The target was bacterial D-glycero-beta-D-manno-heptose 1-phosphate adenylyltransferase.

Target sequence: MTNLSKSAQEFLEKNKGKKVVFTNGCFDILHSGHVLYLNEAKKQGDVLFLGLNSDNSVRRLKGENRPINKEEDRKYVLENLKAVDFVEIFEEDTPYNLINDVQPDVLVKGGDWAVESIVGHDIVLAKGGEVKSLIFKDGYSTSGIIKSVQGKN

Starting minibinder: MKGLSKALEKEYEKIIENATTPQDVKKAFKELVKKFGLNLSEEQNDLTSYVVQALAEDGDLTLEEIAEQALEGFLKIIAQ

In silico complex, binder last:
Amino acid sequence: MTNLSKSAQEFLEKNKGKKVVFTNGCFDILHSGHVLYLNEAKKQGDVLFLGLNSDNSVRRLKGENRPINKEEDRKYVLENLKAVDFVEIFEEDTPYNLINDVQPDVLVKGGDWAVESIVGHDIVLAKGGEVKSLIFKDGYSTSGIIKSVQGKN
Amino acid sequence: MKGLSKALEKEYEKIIENATTPQDVKKAFKELVKKFGLNLSEEQNDLTSYVVQALAEDGDLTLEEIAEQALEGFLKIIAQ
Repeated sequence: MTNLSKSAQEFLEKNKGKKVVFTNGCFDILHSGHVLYLNEAKKQGDVLFLGLNSDNSVRRLKGENRPINKEEDRKYVLENLKAVDFVEIFEEDTPYNLINDVQPDVLVKGGDWAVESIVGHDIVLAKGGEVKSLIFKDGYSTSGIIKSVQGKN
Repeated sequence: MKGLSKALEKEYEKIIENATTPQDVKKAFKELVKKFGLNLSEEQNDLTSYVVQALAEDGDLTLEEIAEQALEGFLKIIAQ
């Protein structure tokens, strides 16, 4: 049984046969590092499906003072980024069930995490997909490229 | 519960004293579970890991803030 919204179901059907990249997060206080990360995530496939923690989910994870930005505002900003092809809000504490419903070809998480620490890795690996951890904020390889473009060009 | 929480907090503070990354914070919880013989379900372990990852995600928290809030989350998870 799927808990995907009607629009998410339509999106996945329209893109059947394409390489679906999945990432997730709170994205409460968006900054350029998030955008650069999402650009790198999009490069891993044809379309980027983003699972967004609901306001209640964020509050359970980060405490009563979060989120700063409401889920509909966070969704609006994210779905208007060039890299993000679809945004689905999920109410659970983790994206496990959403990942199971989407069945992505590539699962991406920001940071330096072991594959087995990434929620949903088992689902994606079982179907022969890929699970990747992308370092975006303090990695000199990625940061060096960004600084080179911004400062020397 | 208060006695266990204080023991966990004390040991946690010792373990994270040398932490330099959010990954070190996640490893600290694995050490606590082992040291105190806690019996967490796979779901509790997954949630503990996800809390650390969520706190680190936005880059708006210092490592100290991540460690403090993650401990708070961990204590709630094991109280279930």

Every structure and binding verdict here came from computation, not experiment.

Predicted binding, given Q53->L and D60->E, dropped. In the starting parent, Q53 lay against target W113 and hydrogen-bonded to the target's S117 backbone, while binder D60 formed a salt bridge with target R66. Leucine cannot form side-chain hydrogen bonds, and glutamate holds its charge farther out, so either could have hurt. The candidate had no reliable pose.

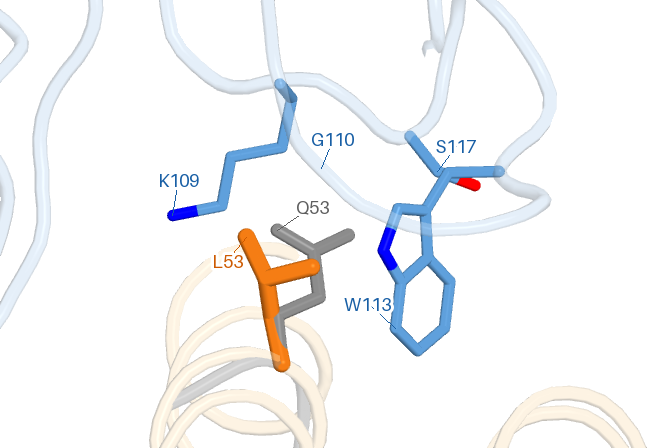
Q53->L overlaid on the parent's pose, with the old side chain gray, the new one orange, and target K109, W113 and S117 blue. Only one of the repeated predictions is pictured each time, with dashes for its possible hydrogen bonds; some don't hold up in repeat predictions, and the text doesn't count them.

Introducing Q23->G and E57->R lowered modelled binding. Binder Q23 had touched target D112 and W113, and binder E57 had hydrogen-bonded to the target backbone at C26 and F27. Backbone NH groups suit a carboxylate better than arginine, and glycine offers no side chain, but with the binder's placement uncertain, neither explanation could be checked.

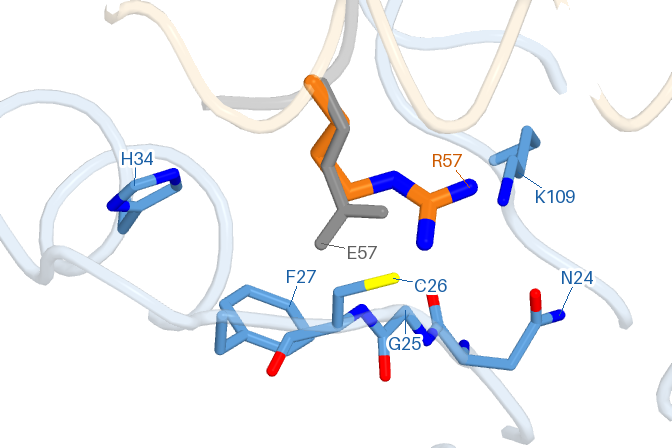
E57->R overlaid on the parent's pose, near target C26, F27 and H34.

For L55->K, the computed verdict was unfavorable. The binder's leucine had rested against target K62. A second lysine there probably traded nonpolar contact for charge repulsion, though no dependable pose emerged to show it.

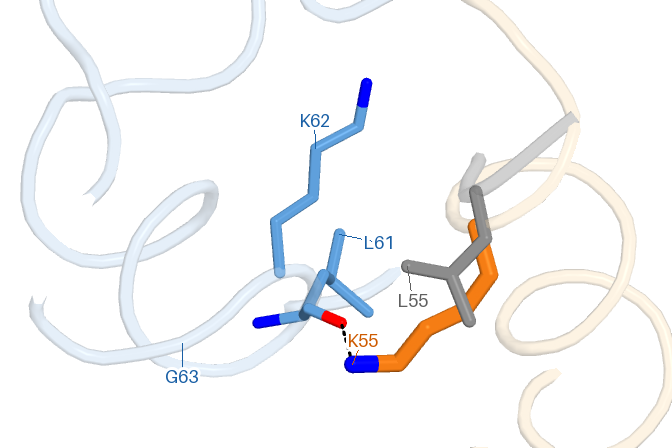
L55->K beside target L61, K62 and G63.

The predicted effect of K26->H, S49->A and D58->R was detrimental. Binder K26 had contacted target W113 and S117, and binder S49 only grazed the latter. Binder D58 had salt-bridged target K62 and R66, making its charge reversal the likeliest cause, although it was not tested alone and the pose was unresolved.

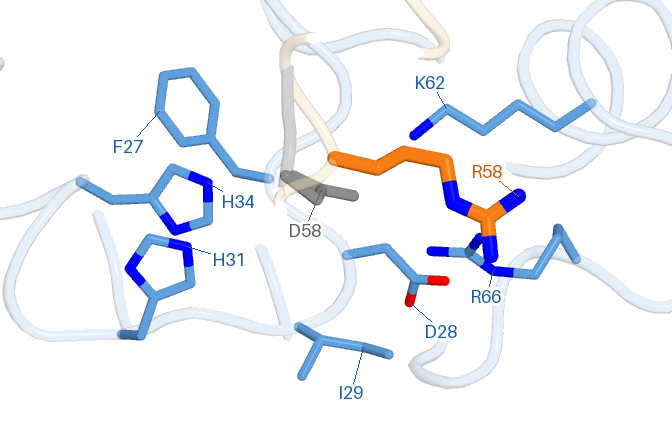
D58->R overlaid on the parent's pose, near target H34, K62 and R66.

Together, E57->Y and G59->D were unfavorable for predicted binding, and left the pose uncertain. Binder G59 had made no lasting target contact, though replacing a loop glycine can strain the backbone. Tyrosine may have fitted poorly where the glutamate had met target G25, C26 and F27.

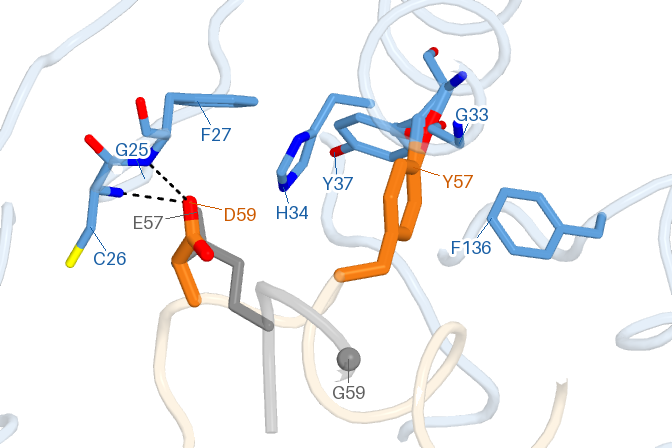
E57->Y and G59->D with target C26, F27, H34 and Y37.

With Q23->D, Y50->F and D58->L, computed binding went down. Binder Y50 had hydrogen-bonded to target N24 and N53, and phenylalanine lacks the hydroxyl for that. Leucine could not replace the salt bridges of binder D58, and aspartate put a negative charge where glutamine had met target D112. No trustworthy pose separated these possibilities.

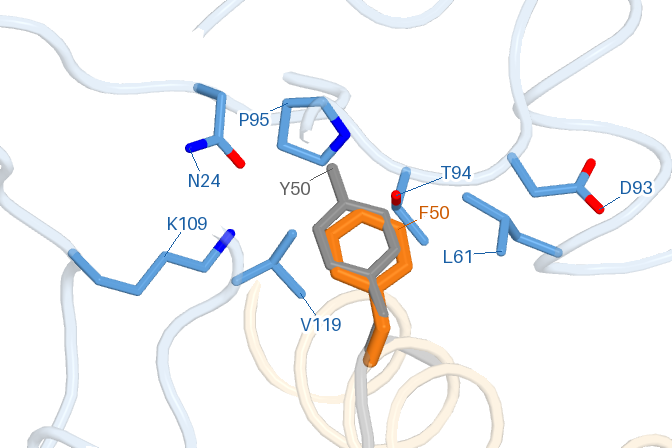
Y50->F overlaid on the parent's pose, among target N24, L61, P95 and V119.

Modelled binding, given Y50->W and E57->V, fell. The tyrosine had nestled among target L61, D93, T94, P95 and V119, where tryptophan may have been too bulky. Valine also lacks glutamate's reach and hydrogen-bonding group. This candidate could not be placed reliably either.

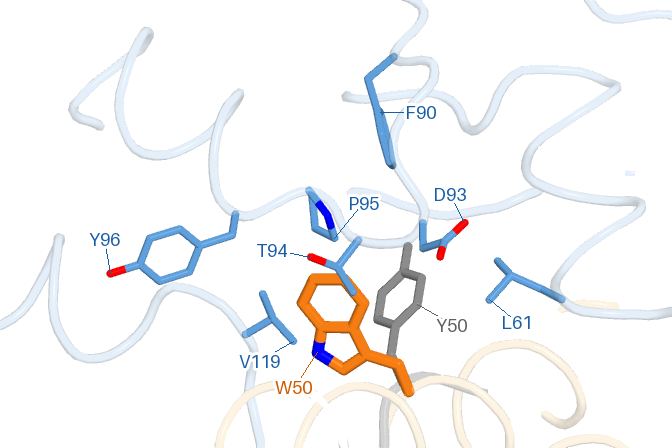
Y50->W overlaid on the parent's pose, among target L61, F90, P95 and V119.

Introducing Q23->Y raised predicted binding greatly, and this candidate became the parent. Position 23 gave up its hydrogen bond to the target's D112 backbone and instead lay against target W113 and A114, suggesting that a broad ring suited that surface. Elsewhere, binder D58 gained contact with target I29, while binder K26 lost its packing against target W113.

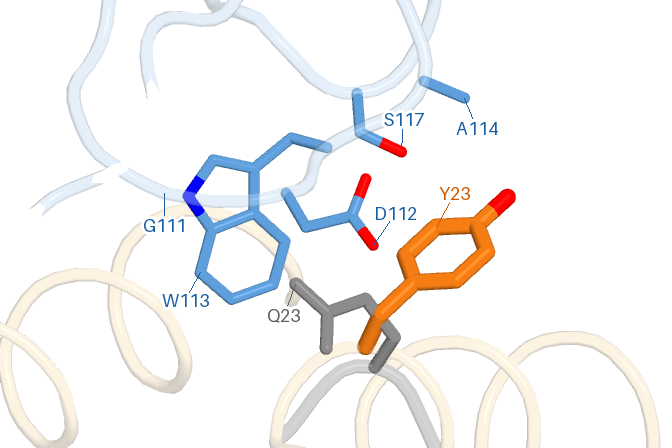
Q23->Y beside target D112, W113 and A114.

For D60->E alone, the modelled verdict was strongly unfavorable. The aspartate had touched target I29 and salt-bridged target R66, but glutamate only brushed them, and binder D58 also lost its contact with target I29. Since the charge was unchanged, side-chain length probably mattered.

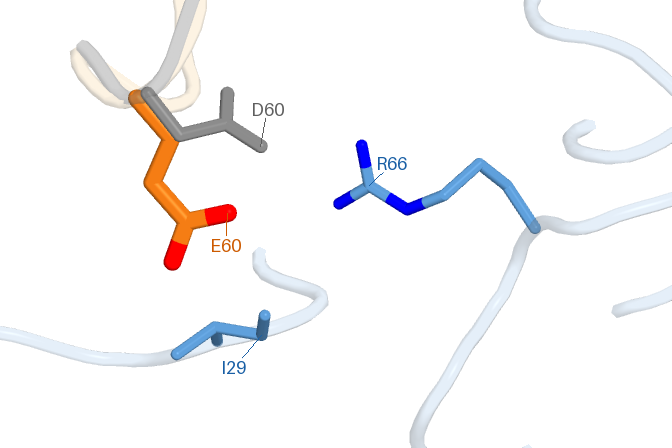
D60->E with target I29 and R66.

The computed effect of D46->E, A54->V and E57->D was severely detrimental, with no credible pose. Binder D46 had touched target V119, and the backbone of binder A54 had hydrogen-bonded to target K62. Valine may have crowded that spot, or the shorter acid at 57 may have fallen short of target C26 and F27.

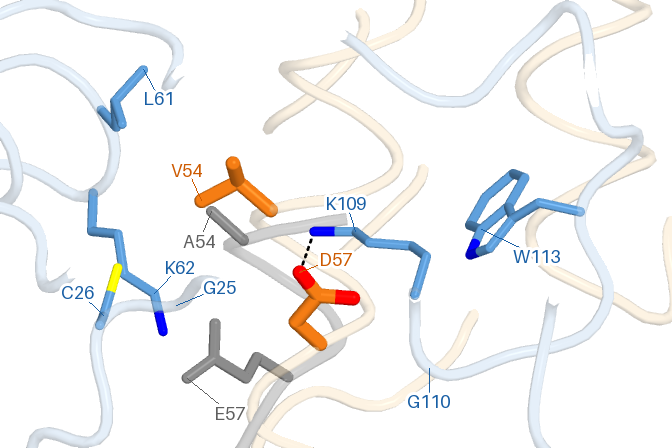
E57->D and A54->V with target G25, C26, L61 and K62.

Q53->A was highly unfavorable for predicted binding. The glutamine had lain against target K109 and W113 while hydrogen-bonding to the target's S117 backbone. With alanine, the binder adopted a different pose, putting position 53 against target G33 and H34. The glutamine therefore seemed to help fix the binder's orientation.

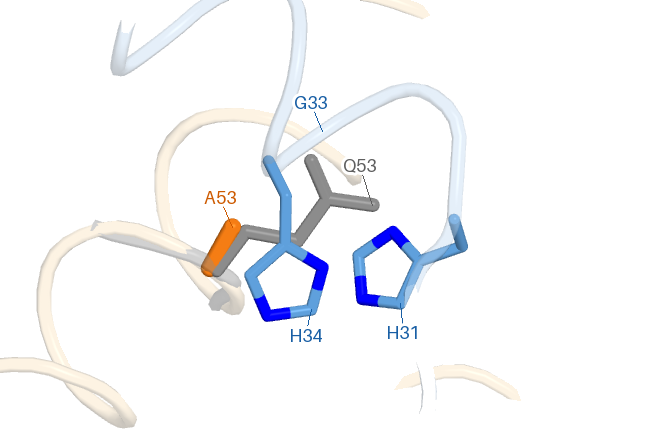
Q53->A with the parent overlaid on the new pose, near target H31, G33 and H34.

With L47->A, expected binding went down sharply and the pose became uncertain. The leucine had leaned on target D93. Alanine presumably left a gap, though that contact alone hardly explained so large a loss.

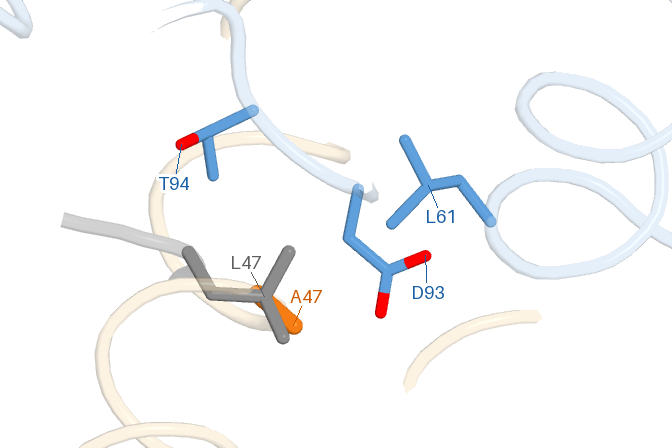
L47->A beside target L61, D93 and T94.

Predicted binding, given Y23->Q, E42->K and A54->S, rose, and all three mutations passed into the new parent. Binder E42 had lacked a stable partner, whereas K42 touched target Y96 and salt-bridged target D122. Binder S54 kept the backbone hydrogen bond to target K62. Binder Q23 regained its bond to target D112, while binder K26 lost its own to target S117. The new salt bridge plausibly outweighed giving up the tyrosine, but no candidate isolated it.

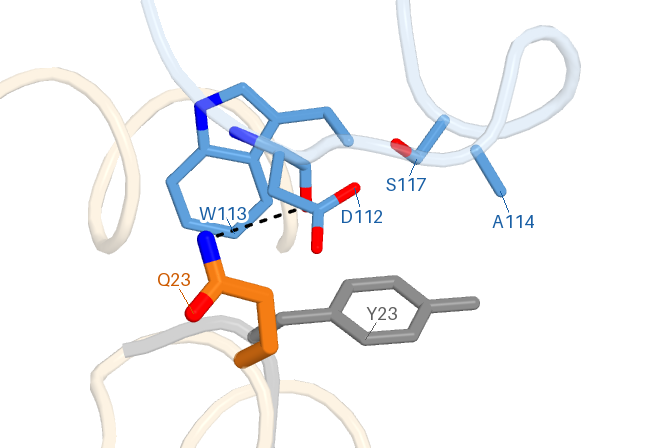
Y23->Q beside target D112, W113 and A114.

Introducing L55->N, A56->Y and D58->L lowered computed binding steeply and left no dependable pose. Binder L55 and D58 had both engaged target K62, through packing and charge respectively, and their replacements seemed ill suited to those roles. Binder A56 had only skimmed target W113, and whether tyrosine fitted there remained unclear.

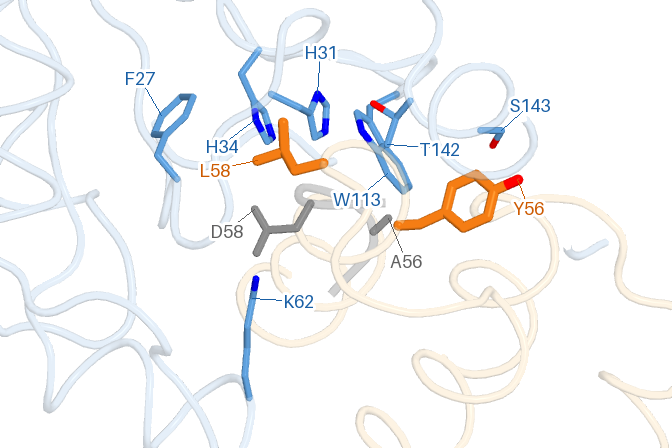
D58->L and A56->Y overlaid on the parent's pose, near target H31, K62 and W113.

For Y50->G and D58->Y, the predicted verdict was very unfavorable. Glycine removed the ring and hydroxyl that had occupied the target pocket around N24, L61 and P95, and tyrosine at 58 offered no charge for target K62 and R66. Either loss could have explained why the binder found no convincing placement.

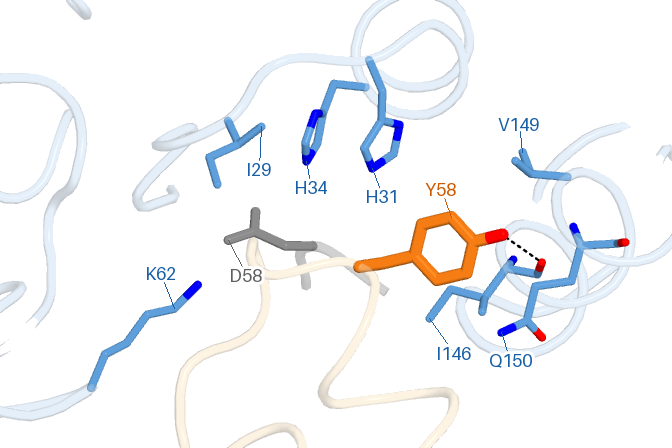
D58->Y with target I29, H31, H34 and K62.

The modelled effect of Q23->V, K26->T and A56->Q was about neutral, so the parent stayed. Valine and threonine both touched target W113, and the new glutamine hydrogen-bonded to it. Those contacts may have offset losing the bond from position 23 to target D112 and the salt bridge from binder D60 to target R66.

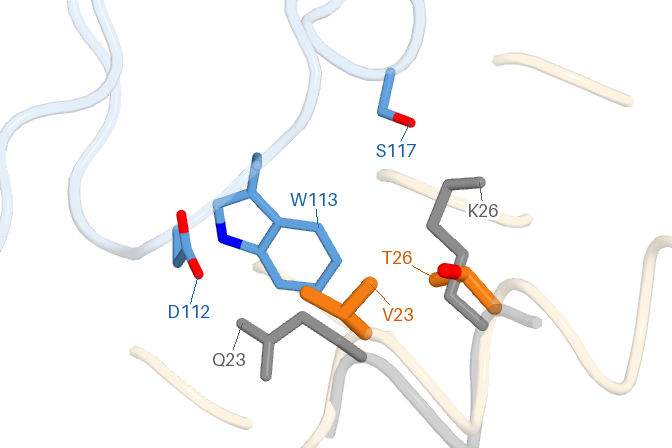
Q23->V and K26->T with target D112, W113 and S117.

Q23->E with K26->R was favorable for predicted binding, and both mutations were kept. Binder E23 stayed against target W113 and hydrogen-bonded to the target backbone at A114 instead of D112. Binder R26 reached target W113 as well as S117, and binder A56 also settled against that tryptophan. Fuller enclosure of the ring may have explained the gain, which could not be assigned to either mutation alone.

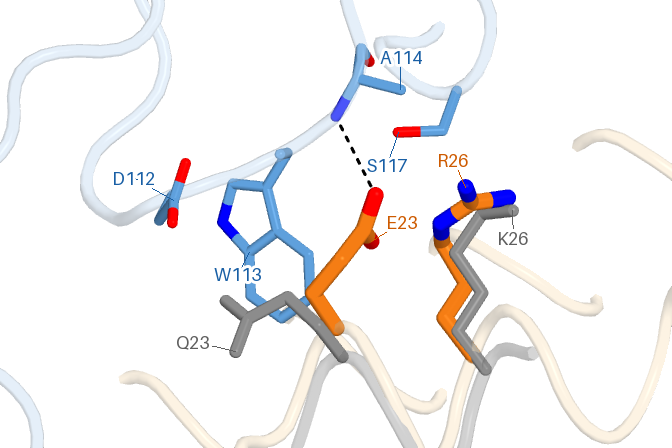
Q23->E and K26->R with target W113, A114 and S117.

That last candidate was the best overall, with a confidently modelled interface and far better predicted binding than the start. It differed from the start by Q23->E, K26->R, E42->K and A54->S.

Final sequence: MKGLSKALEKEYEKIIENATTPEDVRKAFKELVKKFGLNLSKEQNDLTSYVVQSLAEDGDLTLEEIAEQALEGFLKIIAQ

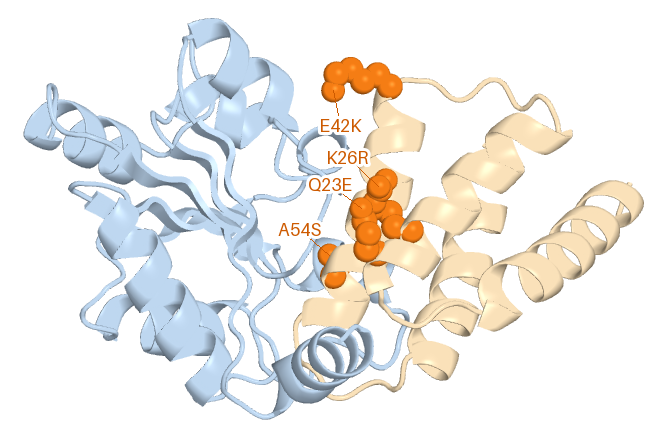
The whole final complex, with the target pale blue, the binder pale orange, and side chains that differ from the start as orange spheres.

For this target, the predictions favored a binder anchored by its third helix and the following loop. That meant tyrosine at 50 for pocket packing and hydrogen bonds, glutamine at 53 for target W113 and S117, and glutamate at 57 for the target's C26 and F27 backbone. Leucines at 47 and 55 supplied packing, and aspartates at 58 and 60 met the target's basic patch at K62 and R66. Single mutations supported the choices at 47, 53, 55 and 60, while the evidence for 50, 57 and 58 came from contacts and combined mutations.

The models allowed more variety at binder positions 23 and 26, favoring side chains that covered target W113, such as tyrosine at 23, or glutamate there paired with arginine at 26. They also favored a combination with lysine at 42, facing target D122, and a small serine at 54. They disfavored lysine at 55, trimming 47 or 53 to alanine, lengthening the acid at 60, and every combination tried that replaced binder Y50, E57 or D58.